Shaping a minibinder for a YacP-like NYN domain

The surface this binder covers is an exposed strand of a YacP-like NYN domain protein from the PVC group, together with the loops at either end and a neighbouring helix. The 64-residue minibinder lays one of its own strands alongside that strand and reaches the helix with two others and the loop between them. Every structure and outcome here is computed, so better and worse describe predictions, not measured binding.

Target sequence: MPIEWLIIDGYNVLHVVDELARLLRTDIHLARNRLVRMVEHTAHNMAPQTTIVFDGREAGTDDALTAKHLEIYFSPSNLSADTVIERLVCRFPRPEKIMVVTSDRAEHETVSSAGAQVMSSQEFVAKCQRDARKKPVKRTRPGQEPKLGDLFPDGL

Starting binder: MEVTVFLNDEFYTLEVELEDGEPVVYNLESPSNYADIYRKKDYLIIRLYQKNELISIKIIKIEQ

Backbone model:
């Protein structure tokens, strides 16, 4: 059956990527942004709807964190990310059409018992990395000072 | 078009027809629980607030 909704446990996936886990300790906004950029293409290909859930206990709302084709969901102050994900799965009319990305064993058991499919964060990251190898790489001309936009391709 | 949001353990479906312009507020359960939606070109930007706290940002491509 095709997946209708991909739900990603944001910090669980982030911690699987050593580079991003290290970055999280020094710059949480950049770490989250890098995660979103890493996953957005693959997520779009896997399902028509994707939601990345982050624990909202971190300081402030990150309104600079946006992505086309994705929802960024910060758990309300009184809820953890895994609780939000459980509630999304339990309230969705067709939970078997949901794929949850996580490697947390308790979360896996909870959402699979509610009827959702589960992909490990390791498998998902590997898929993202394979897809990234297929993207064109912009080249900077030798002996030419690159434009600022060439060094920051995310369109900020 | 139909836009679905999740708030207070419930899904809400909104019928949205917008032109480029200022955001339109869609109250859900109370004045502090609402969606703030605007259109930019081919995209709808939906900001969801629970108890006046921003909890979700969603960008949807409008099919033409």
């Amino acid at each position: 059956m095709p997946i209708e909704w991909l739900i990603i446990d944001g910090y669980n996936v982030l911690h699987v990527v050593d580079e991003l886990a290290r970055l999280l300790r020094t710059d949480i906004h950049l770490a989250r942004n890098r995660l979103v950029r890493m996953v957005e293409h693959t997520a779009h290909n896997m399902a028509p709807q994707t939601t990345i859930v982050f624990d909202g206990r971190e300081a402030g709302t990150d309104d600079a964190l946006t992505a086309k084709h994705l929802e960024i969901y910060f758990s309300p102050s009184n809820l953890s990310a895994d609780t939000v994900i459980e509630r999304l799965v339990c309230r969705f009319p067709r939970p078997e059409k949901i794929m949850v990305v996580t490697s947390d064993r308790a979360e896996h058991e909870t959402v699979s018992s509610a009827g959702a499919q589960v992909m490990s964060s390791q498998e998902f990251v590997a898929k993202c990395q394979r897809d990234a190898r297929k993207k064109p790489v912009k080249r900077t001309r030798p002996g030419q000072e690159p434009k600022l936009g060439d060094l920051f391709p995310d369109g900020l | 078009m139909e836009v679905t949001v999740f708030l207070n353990d419930e899904f809400y479906t909104l019928e949205v027809e917008l032109e480029d312009g200022e955001p339109v507020v869609y109250n859900l359960e109370s004045p502090s629980n609402y969606a703030d939606i605007y259109r930019k070109k081919d995209y709808l930007i939906i900001r969801l607030y629970q108890k006046n706290e921003l909890i979700s940002i969603k960008i949807i491509k409008i099919e033409q």

Each candidate makes one substitution in the baseline, meaning the best design so far.

1. Problem: Is Ile55Trp likely to hurt the interaction? Solution: Yes, predicted binding falls. Binder Ile55 sits in the pairing strand, sharing a backbone hydrogen bond with target Phe74 and resting against Pro76. With tryptophan, no reliable complex emerges, perhaps because this spot suits isoleucine's compact, branched shape. Ile55 stays.

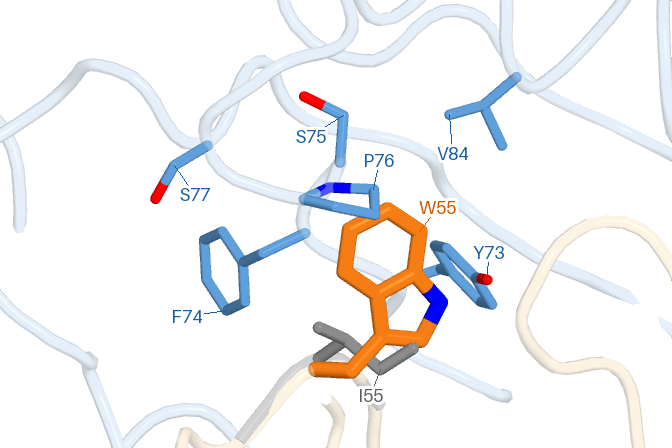
Ile55Trp overlaid on the baseline pose, with the old side chain gray, the new one orange, and target residues including Phe74 and Pro76 blue. Dashes in these pictures mark polar contacts in a single prediction; some don't hold up in repeat predictions, and the text doesn't count them.

2. Problem: Does Tyr43Leu make this a better binder? Solution: No, it is predicted to be much the same. From the binder's fifth strand, both tyrosine and leucine lean on target Lys68, which suggests that leucine can supply that contact. Binder Lys61 also comes near the like-charged Lys68, at no evident net cost. The baseline keeps Tyr43.

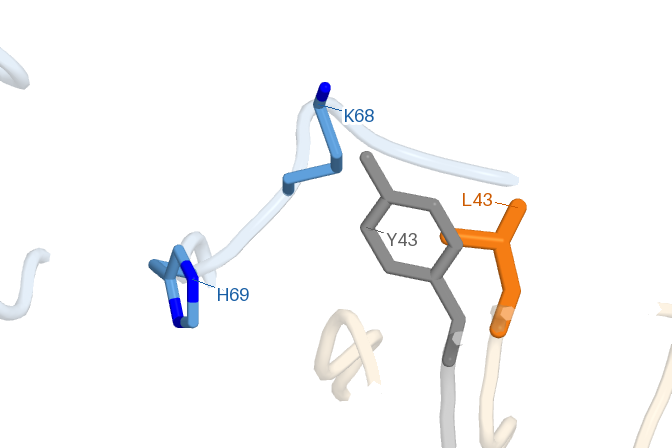
Tyr43Leu beside target Lys68 and His69.

3. Problem: Should I prioritize Ser56Met? Solution: No, modelled binding drops. In the pairing strand, binder Ser56 hydrogen-bonds to target Glu71 and lies against Tyr73. Methionine is longer and has no hydroxyl, either of which may explain why the binder's placement becomes uncertain. Serine remains.

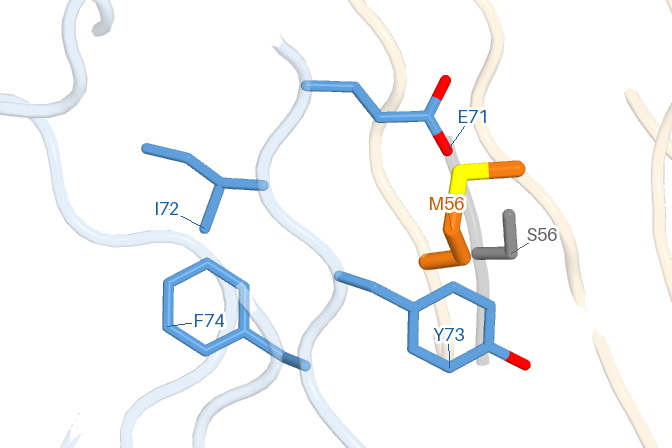
Ser56Met with target Glu71 through Phe74.

4. Problem: How does binding shift, if at all, with Ile45Tyr? Solution: It shifts sharply upward in the prediction. Ile45, in the binder's fifth strand, has no consistent target contact, and tyrosine only grazes target Lys68. More happens elsewhere: binder Tyr43 gains packing and a hydrogen bond with target His69, and binder Leu54 meets target Asp63. Meanwhile, binder Gln50 and Glu53 release target Pro76 and Ser77, respectively. The benefit may be indirect, with the new ring adjusting how its neighbours sit. This candidate becomes the baseline.

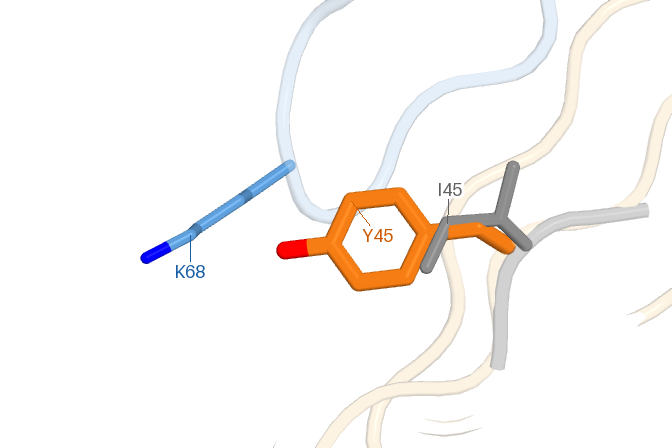
Ile45Tyr near target Lys68.

5. Problem: How would you describe the impact of Tyr43Ile? Solution: Strongly negative, as modelled. Binder Tyr43 now engages both Lys68 and His69 on the target, whereas isoleucine holds neither. Binder Leu54 and Ile57 also lose target Asp63. A short side chain branched near the backbone probably lacks the reach needed here. The substitution is dropped.

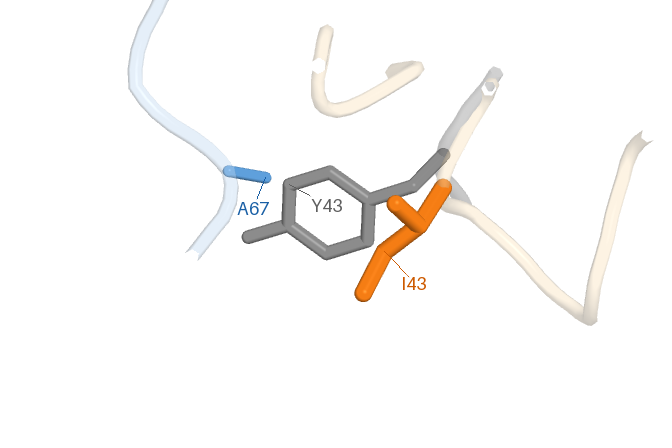
Tyr43Ile near target Ala67, with the earlier binder overlaid on the new pose.

6. Problem: Does Ser56Phe reduce binding? Solution: Yes, greatly, by prediction. Serine's hydrogen bond to target Glu71 and its fit against Glu71 and Tyr73 give way to an unsettled complex. Taken with methionine, this suggests that the site has little tolerance for large nonpolar groups. Ser56 stays.

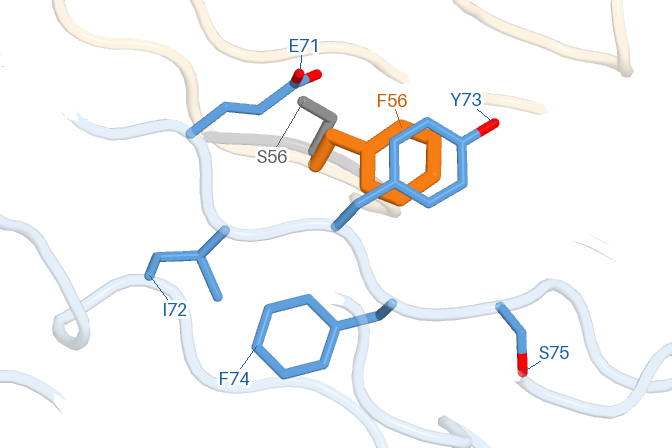
Ser56Phe overlaid on the baseline pose, beside target Glu71 through Ser75.

7. Problem: Could you tell me whether Lys58Tyr is likely to hurt the interaction? Solution: Yes, the computed loss is large. Binder Lys58 extends from the pairing strand to lie against target Glu71, while the tyrosine variant finds no dependable position. A flexible, positive side chain plausibly suits this acidic neighbour better than a rigid, neutral ring, although no salt bridge is seen. Lysine is kept.

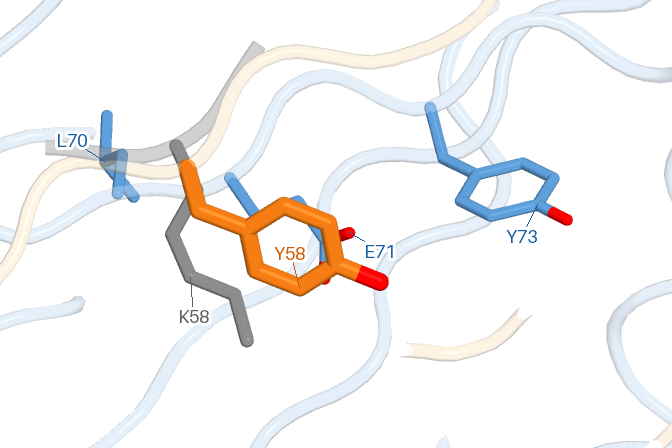
Lys58Tyr overlaid on the baseline pose, with target Leu70, Glu71 and Tyr73.

8. Problem: Does Asp9Arg make this a better binder? Solution: No, it is predicted to be far worse. From a binder loop, Asp9 packs against target Arg87 and forms a salt bridge with it, and makes a backbone hydrogen bond to Arg91. Arginine brings positive charge to this already positive helix face, and repulsion is a likely reason that no convincing complex forms. Asp9 remains.

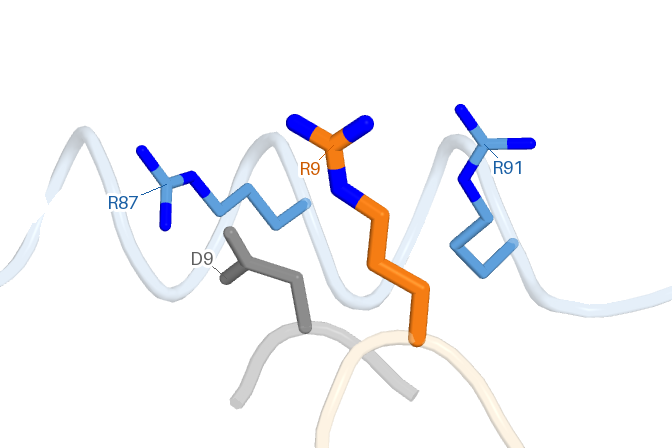
Asp9Arg with target Arg87 and Arg91.

9. Problem: Should I prioritize Tyr43Gln when choosing binders to make? Solution: No, expected binding falls. Glutamine only brushes target Lys68 and gives up tyrosine's contacts with His69. Binder Ile57 loses target Thr66, and binder Ile59 loses both target Ala67 and its backbone pairing with Leu70. A polar group apparently cannot stand in for the ring's broad surface. The baseline is unchanged.

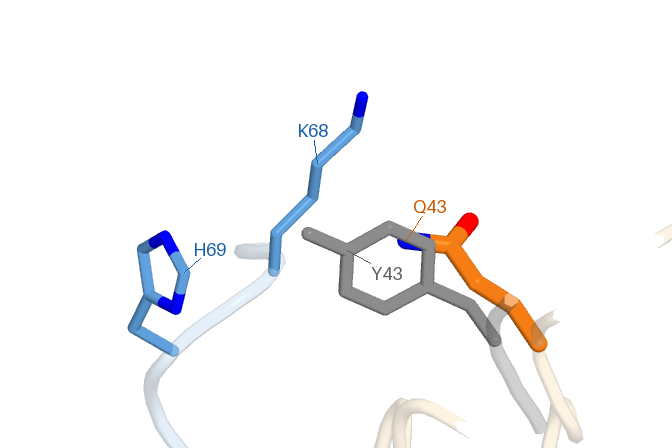
Tyr43Gln beside target Lys68 and His69.

10. Problem: Which way, if any, does binding move with Asp9Glu? Solution: Downward, in the model. Glutamate preserves aspartate's contacts with target Arg87 and Arg91, salt bridge included. Farther away, however, hydrogen bonds disappear between binder Tyr43 and target His69, and between the backbones of binder Ile59 and target Leu70. The extra methylene may nudge the whole binder, so length seems to matter as well as charge. Aspartate is retained.

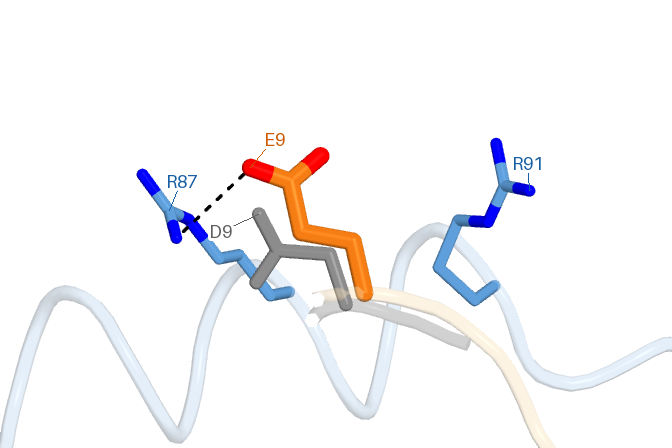
Asp9Glu with target Arg87 and Arg91.

11. Problem: What impact does Phe6Ala have on binding? Solution: The predicted impact is strongly negative. Phe6, in the binder's first strand, makes a backbone hydrogen bond to target Tyr73 and nestles among Tyr73, Arg87, Leu88 and Arg91. It thus spans the target's strand and helix. Alanine presumably leaves that space empty, and the binder has no well-defined placement. Phe6 stays.

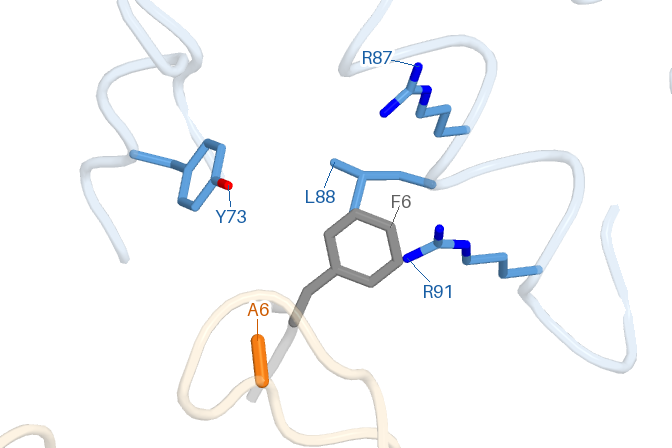
Phe6Ala among target Tyr73, Arg87, Leu88 and Arg91.

12. Problem: Does Ile55Met reduce binding? Solution: Yes, computed binding falls steeply. In this baseline, binder Ile55 touches target Tyr73 and pairs with the backbone of Phe74. Methionine keeps both contacts and adds target Pro76, so the contacts do not explain the loss. One possibility is that isoleucine steadies the strand through branching near the backbone, which methionine and tryptophan both lack. Isoleucine remains.

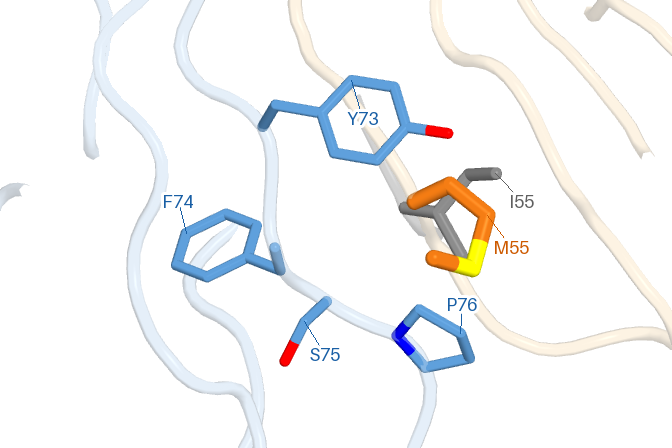
Ile55Met alongside target Tyr73 through Pro76.

13. Problem: Is Phe6His likely to hurt the interaction? Solution: Yes, severely, according to the prediction. Histidine offers a ring, but a smaller and more polar one, and the complex is no longer reliably modelled. Together with alanine, it suggests that the hollow between target Tyr73 and Leu88 needs a full-sized hydrophobic occupant. Phenylalanine is kept.

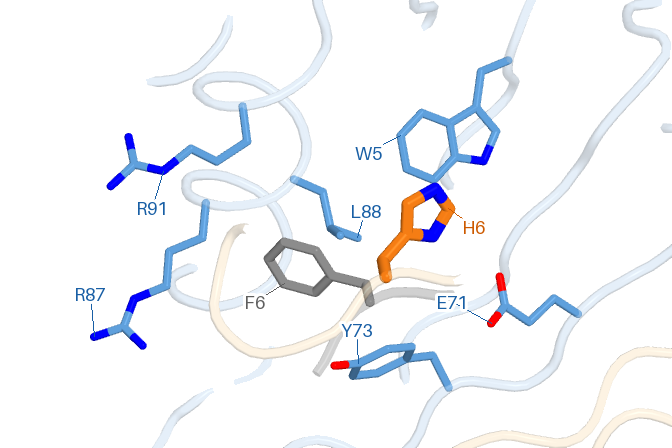
Phe6His with target residues including Trp5, Tyr73, Leu88 and Arg91.

14. Problem: Does Tyr43Trp make this a better binder? Solution: Yes, predicted binding improves. Tryptophan covers target Lys68 and His69 as tyrosine does, but without the hydrogen bond to His69. Binder Glu53 also regains its hydrogen bond to target Ser77. Broad aromatic surface therefore seems more valuable here than the hydroxyl. Trp43 joins Tyr45 in the baseline.

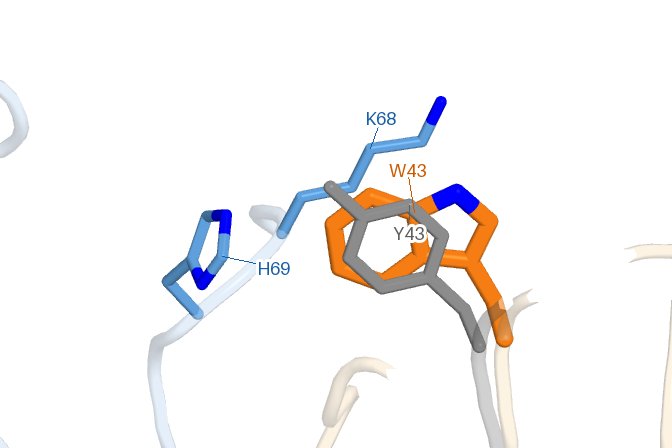
Tyr43Trp beside target Lys68 and His69.

15. Problem: Should I prioritize Gln50Leu? Solution: There is no particular reason to, as modelled binding is about the same. Gln50, in the binder's fifth strand, only skims target Pro76. Leucine settles against that nonpolar ring, but the hydrogen bond from binder Glu53 to target Ser77 is lost, and the two effects may cancel. Gln50 stays.

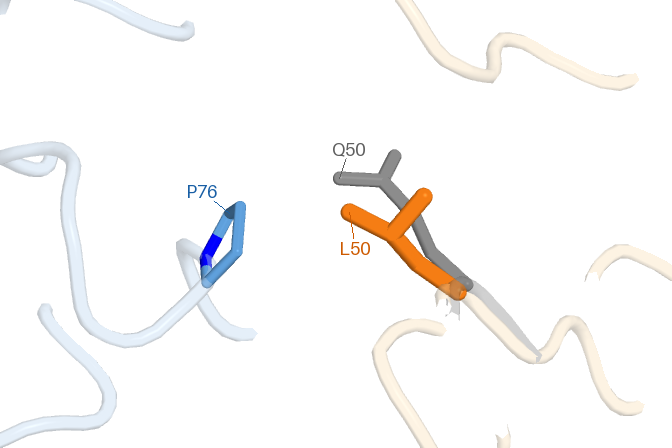
Gln50Leu near target Pro76.

16. Problem: How does binding shift, if at all, with Lys51Asn? Solution: It shows no appreciable shift in the prediction. Neither side chain makes lasting contact with the target from this binder loop, which probably explains why removing the charge matters so little. The baseline keeps Lys51.

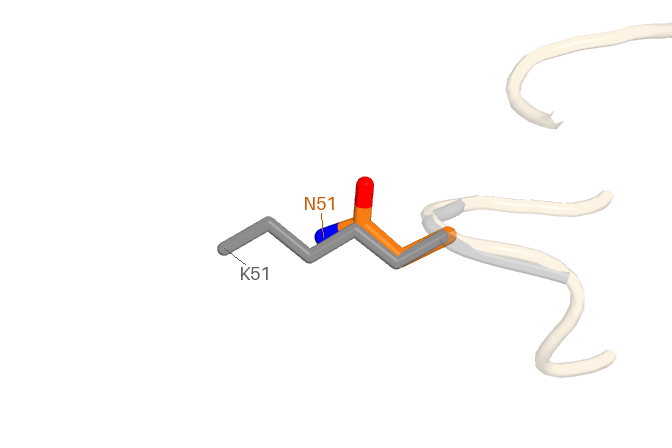
Lys51Asn, with no target residue close enough to be drawn.

The best design overall is Tyr43Trp/Ile45Tyr. It is predicted to bind far better than the starting binder, and its interface is modelled with confidence.

Final binder: MEVTVFLNDEFYTLEVELEDGEPVVYNLESPSNYADIYRKKDWLYIRLYQKNELISIKIIKIEQ

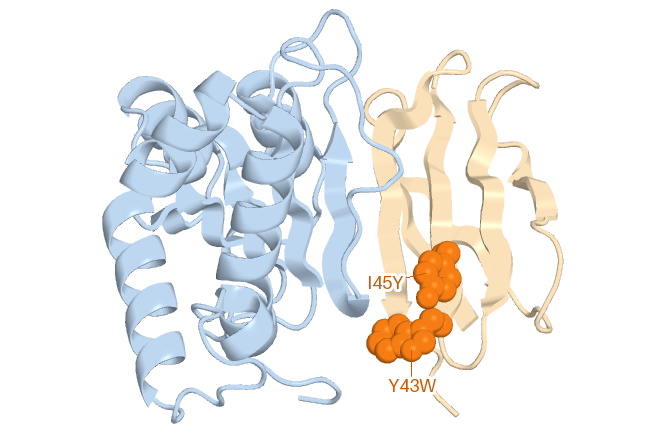
The whole final complex, with the target pale blue, the binder pale orange, and the Tyr43Trp/Ile45Tyr side chains as orange spheres.

For this target, the predictions favor a binder strand that pairs backbone to backbone: binder Ile55 with target Phe74, Ile57 with Ile72, and Ile59 with His69 and Leu70. Along that binder strand they prefer branched isoleucine at 55, with small, polar serine at 56 and lysine at 58 facing target Glu71. At the target's helix, they favor a hydrophobic phenylalanine ring at binder position 6 and a short acidic side chain at 9. Binder Glu10 also forms a salt bridge with target Arg91, and binder Phe11 rests among target Trp5, Leu88, Arg91 and Phe92, though neither position is varied here.

Near target Lys68 and His69, the predictions favor aromatic side chains on the binder, with tryptophan at 43 and tyrosine at 45. The substitutions tried at binder positions 50 and 51 make little difference. The predictions argue against tryptophan or methionine at 55, nonpolar bulk at 56, tyrosine at 58, a smaller or more polar residue at 6, a longer or positive one at 9, and giving up the ring at 43 once Tyr45 is present.